# Trial mutations in a minibinder for a 3-keto-disaccharide hydrolase domain

Target, 3-keto-disaccharide hydrolase domain-containing protein: MTVTAGGGDIVSREQFNDFLLHLEFMTPDMPDATGQAKGNSGVFPQGRYEIQVLDSYGIDVPGMGDCGAIYNQFASLVNACKPPLEWQTYDAIFRAARVGESGEIEENARVTVLQNGIVIQNNVQMLGATGGATDEGAAEPGPLRLQDHGNPVKYRNIWLYRFR

Starting binder, a minibinder of 70 residues: MRYFDFFKIANGLVFNDDDDDEFDDDELDEIVDDIFEDLEDANIPFSNEDTRNTLKALLSEYIERFREEN

Everything here, structures and rankings alike, is computed; no binding has been measured in a laboratory.

Trial 1. What happens when two neighbors on the binder's second helix change together, Thr51Arg + Leu55Met? Prediction: the pair ranks about the same as the starting design, which remains the current lead. Thr51 makes only marginal contact with the target, and so does Arg51. Leu55 rests against target Asp91 and Leu114; Met55 keeps Asp91 and trades Leu114 for Leu20. One greasy side chain replaces another, which probably explains why so little changes.

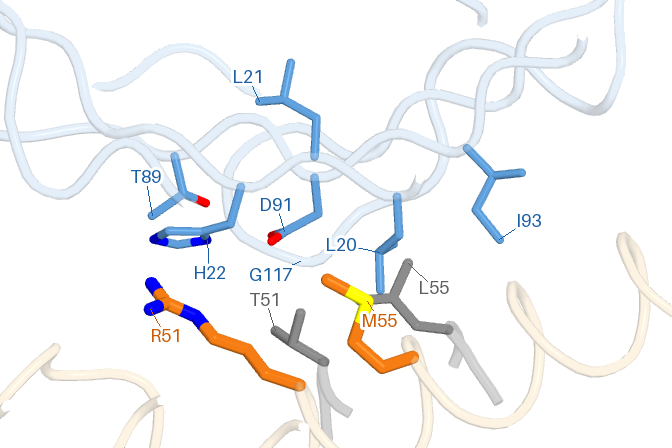
Thr51Arg + Leu55Met, with the old side chains in gray, the new ones in orange and target residues including Leu20, His22 and Asp91 in blue. Dashes in these pictures mark polar contacts in a single prediction; the text follows the consensus of the predictions, so the two can differ.

Trial 2. How does the second strand respond to Lys8Ile + Ala10Glu, with Leu13Val in the loop just after it? Prediction: this version ranks better and becomes the current lead. Ile8 now sits against target Glu14 and Phe16, where Lys8 had offered only a backbone hydrogen bond to Leu160. Glu10 forms a salt bridge with target Arg162, replacing Ala10's backbone bonds and its contact with Tyr161. Residue 13 stays marginal. The opposite charges of Glu10 and Arg162 are a likely help, but the three mutations are not separated.

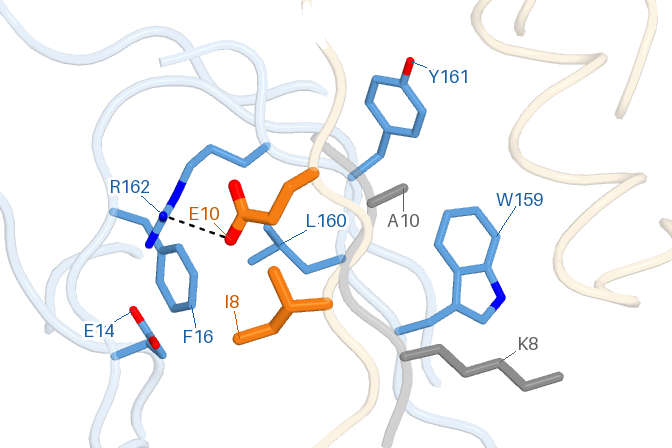
Lys8Ile and Ala10Glu beside target Glu14, Phe16, Leu160 and Arg162.

Trial 3. Can the first strand do without a side chain at position 4 while the second helix takes on a charge, as in Phe4Gly + Leu58Arg? Prediction: it ranks far worse, and the lead stays. Phe4 had covered target Met1, Ile10, Val11, Ser12, Leu144 and Leu146, and Leu58 had touched Leu114. The model no longer places the binder dependably. Glycine has nothing with which to replace the ring, a plausible cause, though Leu58Arg may share the blame.

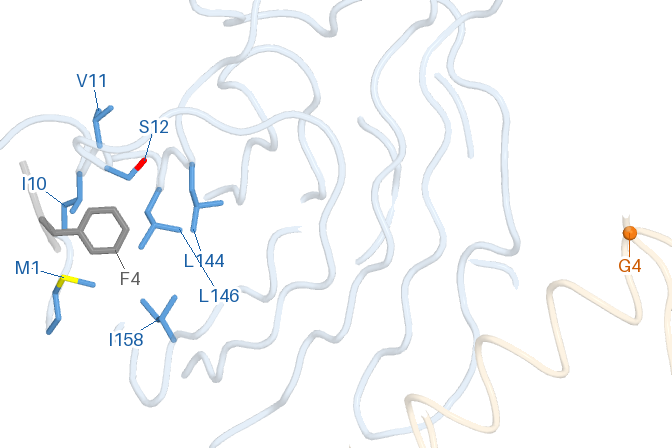
Phe4Gly laid onto the earlier design's pose, near target Ile10, Val11, Leu144 and Leu146.

Trial 4. What if position 4 becomes polar and the next residue, in the adjoining loop, becomes aromatic: Phe4Gln + Asp5Tyr? Prediction: the double mutant ranks worse and is set aside. Phe4's broad hydrophobic contacts are the same ones at stake in the previous trial, and Asp5 holds a salt bridge to target Arg13. Neither new side chain has a reliable modelled position. Tyrosine cannot supply Asp5's negative charge, and glutamine suits greasy neighbors poorly; either could contribute.

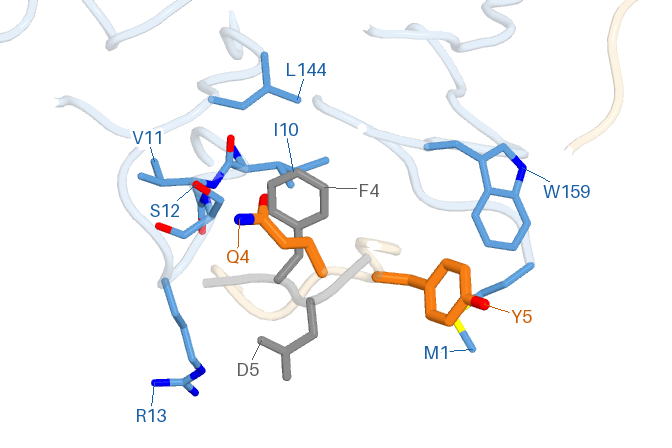
Phe4Gln + Asp5Tyr near target Ile10, Val11, Arg13 and Leu144.

Trial 5. Does one extra carbon matter on the first helix, where Asp38Glu keeps the same charge? Prediction: it does, for the mutant ranks better and is the new lead. Oddly, Asp38 had a hydrogen bond to target Tyr161, while Glu38 has no lasting contact at all. The binder shifts as a whole: Arg2 now bonds to the backbone of target Thr4 instead of Thr2, Asn11 gains a backbone bond with Arg162, and Ile35 reaches Trp159. Phe4 lets go of Leu144, and Leu39 of Tyr161. These mixed changes do not clearly explain the gain.

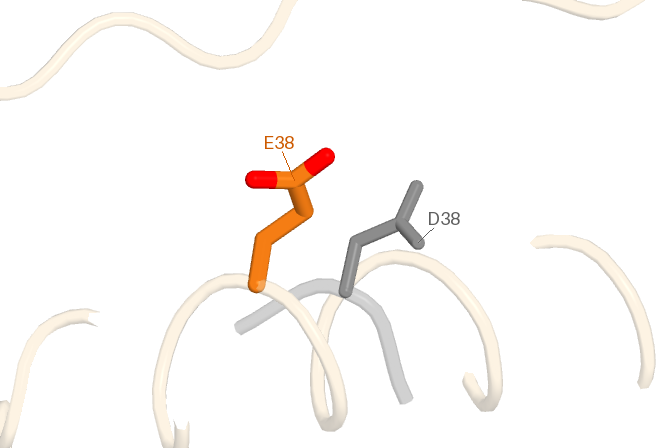
Asp38Glu, with the old binder laid onto the new pose and no target residue close enough to be drawn.

Trial 6. Could a large aromatic replace the positive charge at the start of the first strand while a helix 1 residue changes shape, Arg2Trp + Ile35Leu? Prediction: the combination ranks far worse, so the lead is unchanged. Arg2's side chain hydrogen-bonds to the backbone of target Thr4, Gly7 and Gly8, and Ile35 lies against Trp159 and Tyr161. With the mutations, the predicted pose is no longer trustworthy. Tryptophan lacks arginine's charge and much of its bonding capacity, a possible reason, but the two changes are not separated.

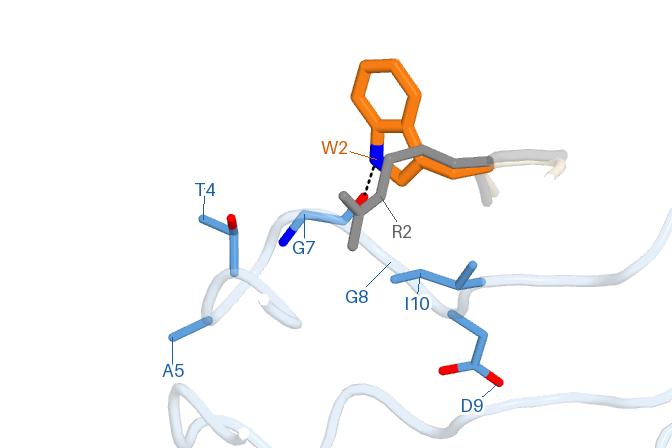
Arg2Trp near target Thr4, Gly7, Gly8 and Ile10.

Trial 7. What follows from three substitutions at once, Met1Ile at the chain's start, Ile35Val on helix 1 and Leu59Lys on helix 2? Prediction: the triple mutant ranks far worse, and the lead holds. Met1 had touched target Val11, Ile35 had touched Trp159 and Tyr161, and Leu59 had nestled among Leu20, Tyr161 and Phe163. None of the replacements is placed with confidence. A charged lysine in that hydrophobic pocket looks the likeliest problem, though this trial cannot prove it.

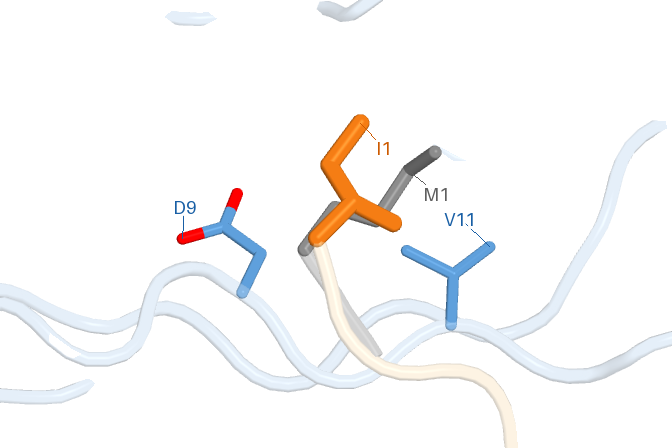
Met1Ile near target Asp9 and Val11.

Trial 8. How much depends on a single hydroxyl on helix 2, when Tyr62Phe is paired with Ile35Met on helix 1? Prediction: the pair ranks worse and is not kept. Tyr62 hydrogen-bonds to target Asp18; Phe62 cannot, though it still packs against Asp18, Ile93 and Phe163 and adds Arg95. Met35 gives up Trp159 for Phe163. Elsewhere, Arg2 loses its bond to the Thr4 backbone. The missing hydroxyl may well matter, but Ile35Met is a second suspect.

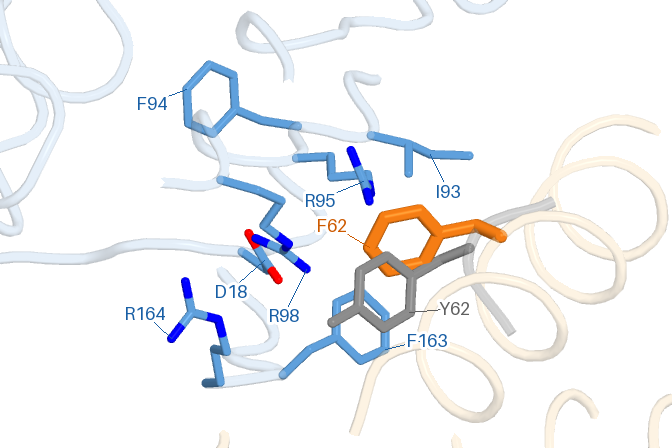
Tyr62Phe near target Asp18, Ile93, Arg95 and Phe163.

Trial 9. Would a smaller ring serve at position 2, with two helix residues reshaped as well: Arg2His + Ile35Val + Leu58Ile? Prediction: it ranks far worse; the lead remains. Arg2's bonds to the backbone of target Thr4, Gly7 and Gly8 are at stake again, along with Ile35's contacts and those of Leu58 with Leu20, Asp91 and Ile93. The mutant has no dependable pose. Histidine is shorter than arginine and may not reach as far, yet any of the three could be responsible.

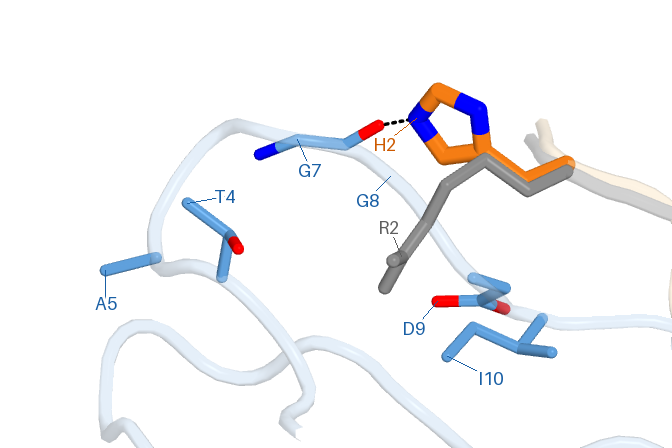
Arg2His near target Thr4, Gly7, Gly8 and Ile10.

Trial 10. What does a hydroxyl do on the first strand, with a charge reversed on helix 2, in Phe4Tyr + Asp50Arg? Prediction: this one ranks better and becomes the current lead. Tyr4 keeps target Ile10 and the backbone bond with Val11, and exchanges Val3 for Met1. Asp50 had no lasting contact; Arg50 makes a faint one with Asn116 and Gly117. Tyrosine preserves the aromatic ring, which probably lets it fit here, but the contacts do not show where the gain comes from.

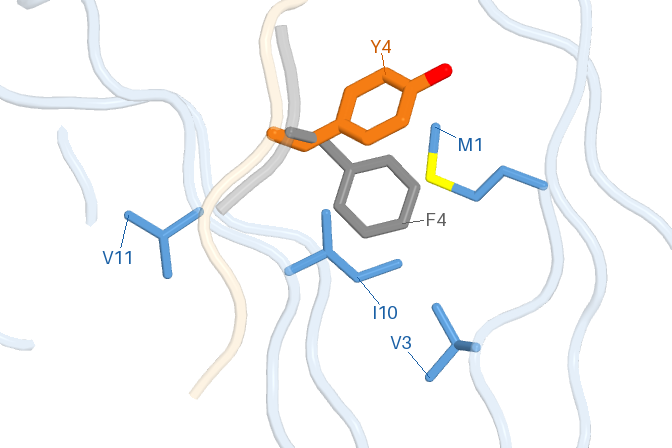
Phe4Tyr near target Met1, Val3, Ile10 and Val11.

Trial 11. Can a flexible positive charge stand in for the helix 2 tyrosine, while a negative charge near the chain's end is removed: Tyr62Lys + Glu69Ser? Prediction: the double mutant ranks far worse, leaving the lead in place. Lys62 still touches target Ile93 and Phe163 but loses both the hydrogen bond and the packing with Asp18. Ser69 relieves Glu69's like-charge closeness to target Glu107. Glu61 also loses its bond to Thr112. Losing the tyrosine's hydrogen bond is a reasonable explanation, not an isolated one.

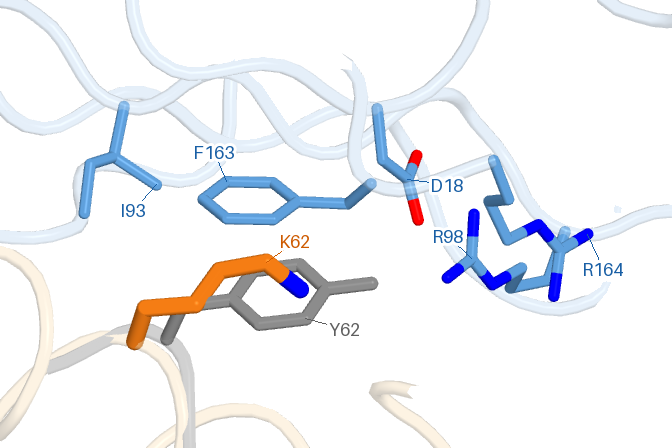
Tyr62Lys near target Asp18, Ile93 and Phe163.

Trial 12. What if helix 1 gains a polar ring and helix 2 a greasy one, as in Leu39His + Leu55Phe? Prediction: it ranks far worse and goes no further. Leu39 packs against target Trp159, whereas His39 has no steady contact. Phe55 retains Leu20 and Trp159 and even adds Tyr161. Ile35, however, loses Trp159. Histidine's polarity is a possible cause, but Leu55Phe is not cleared.

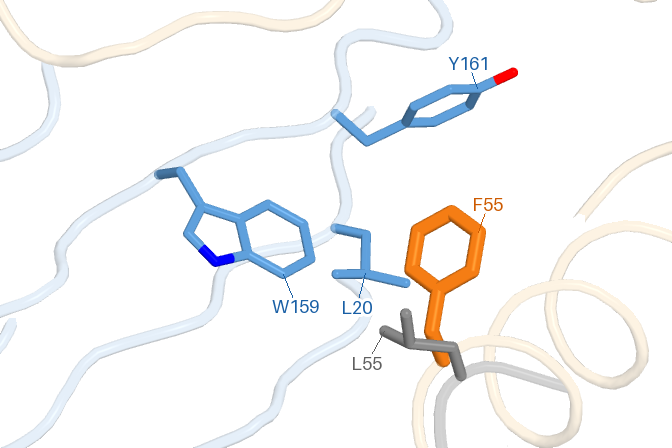
Leu55Phe near target Leu20, Trp159 and Tyr161.

Trial 13. Would a much bigger side chain on helix 1 and a flexible one on helix 2 do the job, Leu39Trp + Tyr62Met? Prediction: the pair ranks far worse, and the lead carries on. At risk are Leu39's contact with target Trp159 and Tyr62's hydrogen bond to Asp18, plus its packing against Ile93 and Phe163. No confident placement survives. Methionine cannot replace the hydroxyl and tryptophan may be too bulky; the trial does not say which counts more.

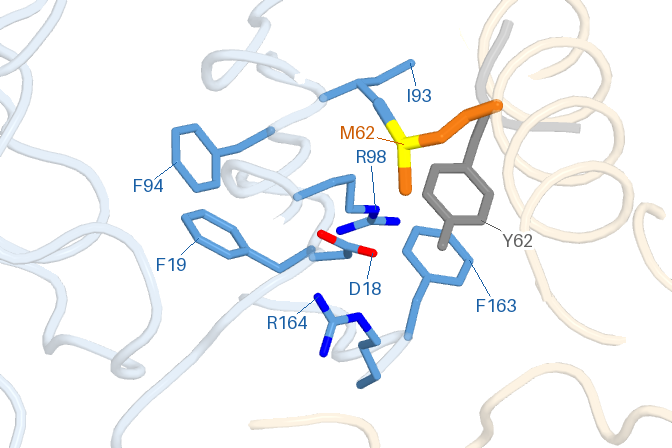
Tyr62Met near target Asp18, Ile93 and Phe163.

Trial 14. How does the interface take a new charge at each end, Tyr3Asp on the first strand + Thr54Arg on helix 2? Prediction: this version ranks far worse, so the lead stands. Tyr3 had leaned on target Val11 and Arg13, and Thr54 on Asp91 and Leu114. The modelled pose becomes unreliable. Arginine is far larger than threonine and may not fit the same space, but neither mutation is tested alone.

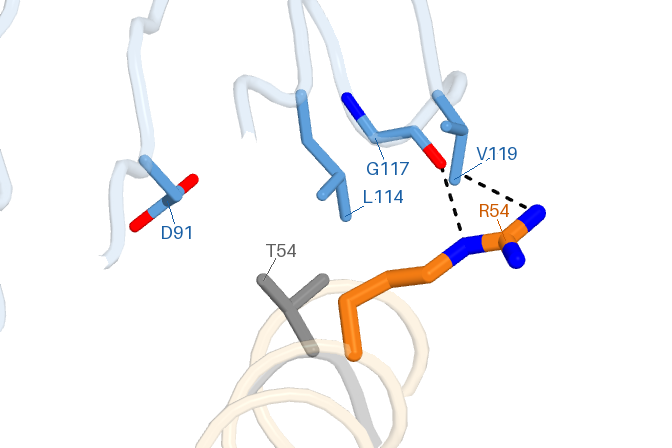
Thr54Arg near target Asp91, Leu114 and Gly117.

Trial 15. What can an aromatic ring add on the second strand, with a greasy residue on helix 2: Ile8Tyr + Thr51Leu? Prediction: the pair ranks better and is the new lead. Tyr8 keeps target Glu14 and Phe16 and extends to Leu160 and Arg162. Leu51 makes slight contact with His22 and Asp91, where Thr51 had nothing steady. There are small losses, Phe6 from Leu160 and Ile9 from Trp159. Tyrosine's greater size plausibly accounts for the wider contact, though the credit is shared.

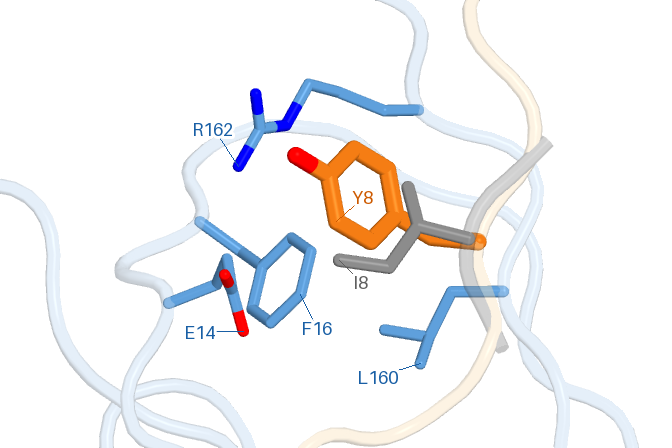
Ile8Tyr near target Glu14, Phe16, Leu160 and Arg162.

Trial 16. Do opposite charges near the binder's start, Tyr3Glu on the first strand + Phe7Lys in the following loop, suit the target? Prediction: together they rank far worse, and the lead is kept. Glu3 swaps target Val11 for a salt bridge with Arg13. Lys7 retains both of Phe7's contacts, packing on Trp159 and a backbone bond with Leu160. Ile35 loses Trp159, and Leu59 loses Leu20 and Tyr161. The local contacts alone do not explain so large a drop.

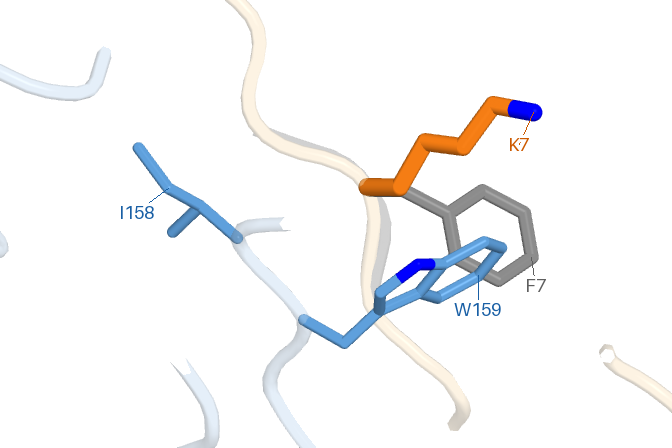
Phe7Lys near target Ile158 and Trp159.

Trial 17. And what does Tyr3Glu do on the first strand by itself? Prediction: it ranks about the same as the lead, which is retained. Glu3 again gives up target Val11 and gains the salt bridge with Arg13, a trade that seems to balance. Set beside the previous trial, this points to Phe7Lys as the costly part there.

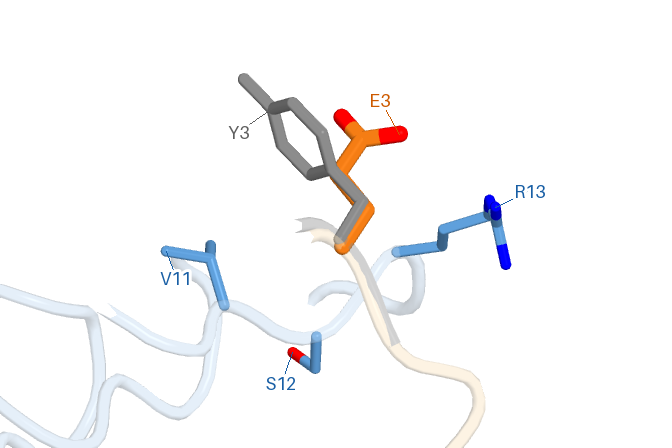
Tyr3Glu near target Val11 and Arg13.

Trial 18. What becomes of Phe7Lys when it is joined by a trimmed side chain on the second strand, Ile9Val? Prediction: the pair ranks far worse, and the lead is unchanged. Lys7 once more keeps its contacts with target Trp159 and Leu160. Val9 still touches Tyr161 but loses its backbone bond with Arg162. The binder shifts, and both Ile35 and Leu55 lose Trp159. Exchanging an aromatic for a charge beside Trp159 is probably unfavorable; Ile9Val's share is unknown.

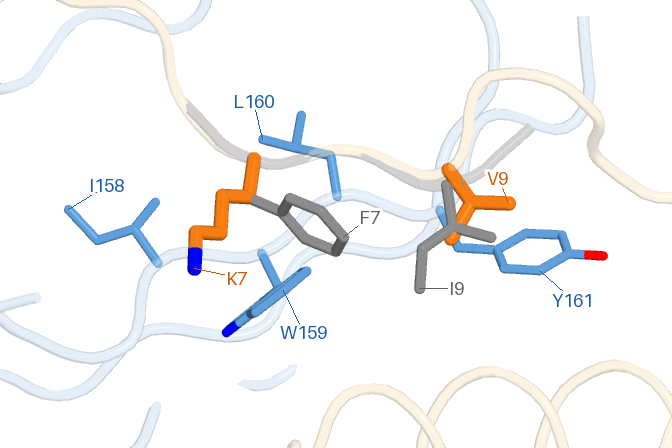
Phe7Lys + Ile9Val near target Trp159, Leu160 and Tyr161.

The overall best is therefore the lead set in trial 15. It ranks far better than the starting design, with a confident predicted interface, and differs from it by Phe4Tyr, Lys8Tyr, Ala10Glu, Leu13Val, Asp38Glu, Asp50Arg and Thr51Leu.

Final design: MRYYDFFYIENGVVFNDDDDDEFDDDELDEIVDDIFEELEDANIPFSNERLRNTLKALLSEYIERFREEN

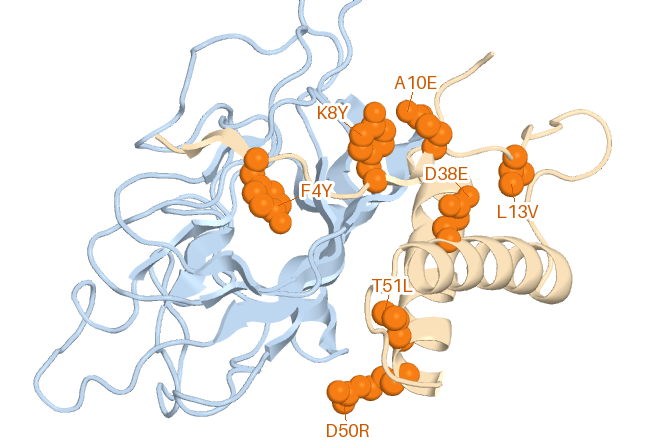
The whole final complex, with the target in pale blue, the binder in pale orange and the side chains that differ from the start as orange spheres.

What does this target want from a binder? The predictions favor a first strand that bonds along the target's backbone, with Arg2 reaching Thr4 and an aromatic at position 4. Position 3 accepts tyrosine or glutamate. Phe7 should stay aromatic, since lysine there is the best-isolated fault. On the second strand, Tyr8 spreads across Phe16 and Leu160, while Glu10 answers the charge of Arg162. On the helices, Ile35, Leu39, Leu55, Leu58 and Leu59 supply greasy contacts around Leu20, Ile93, Trp159, Tyr161 and Phe163. Leu55Met is tolerated alongside Thr51Arg; the other replacements tried at these five positions all sit in lower-ranked combinations, so their individual costs remain uncertain. Tyr62 appears to need its hydroxyl for Asp18, as phenylalanine, lysine and methionine all rank lower, each with a partner mutation. The predictions advise against placing charges in the greasy patches and against giving up Arg2, whose two replacements both fall far behind, again in company.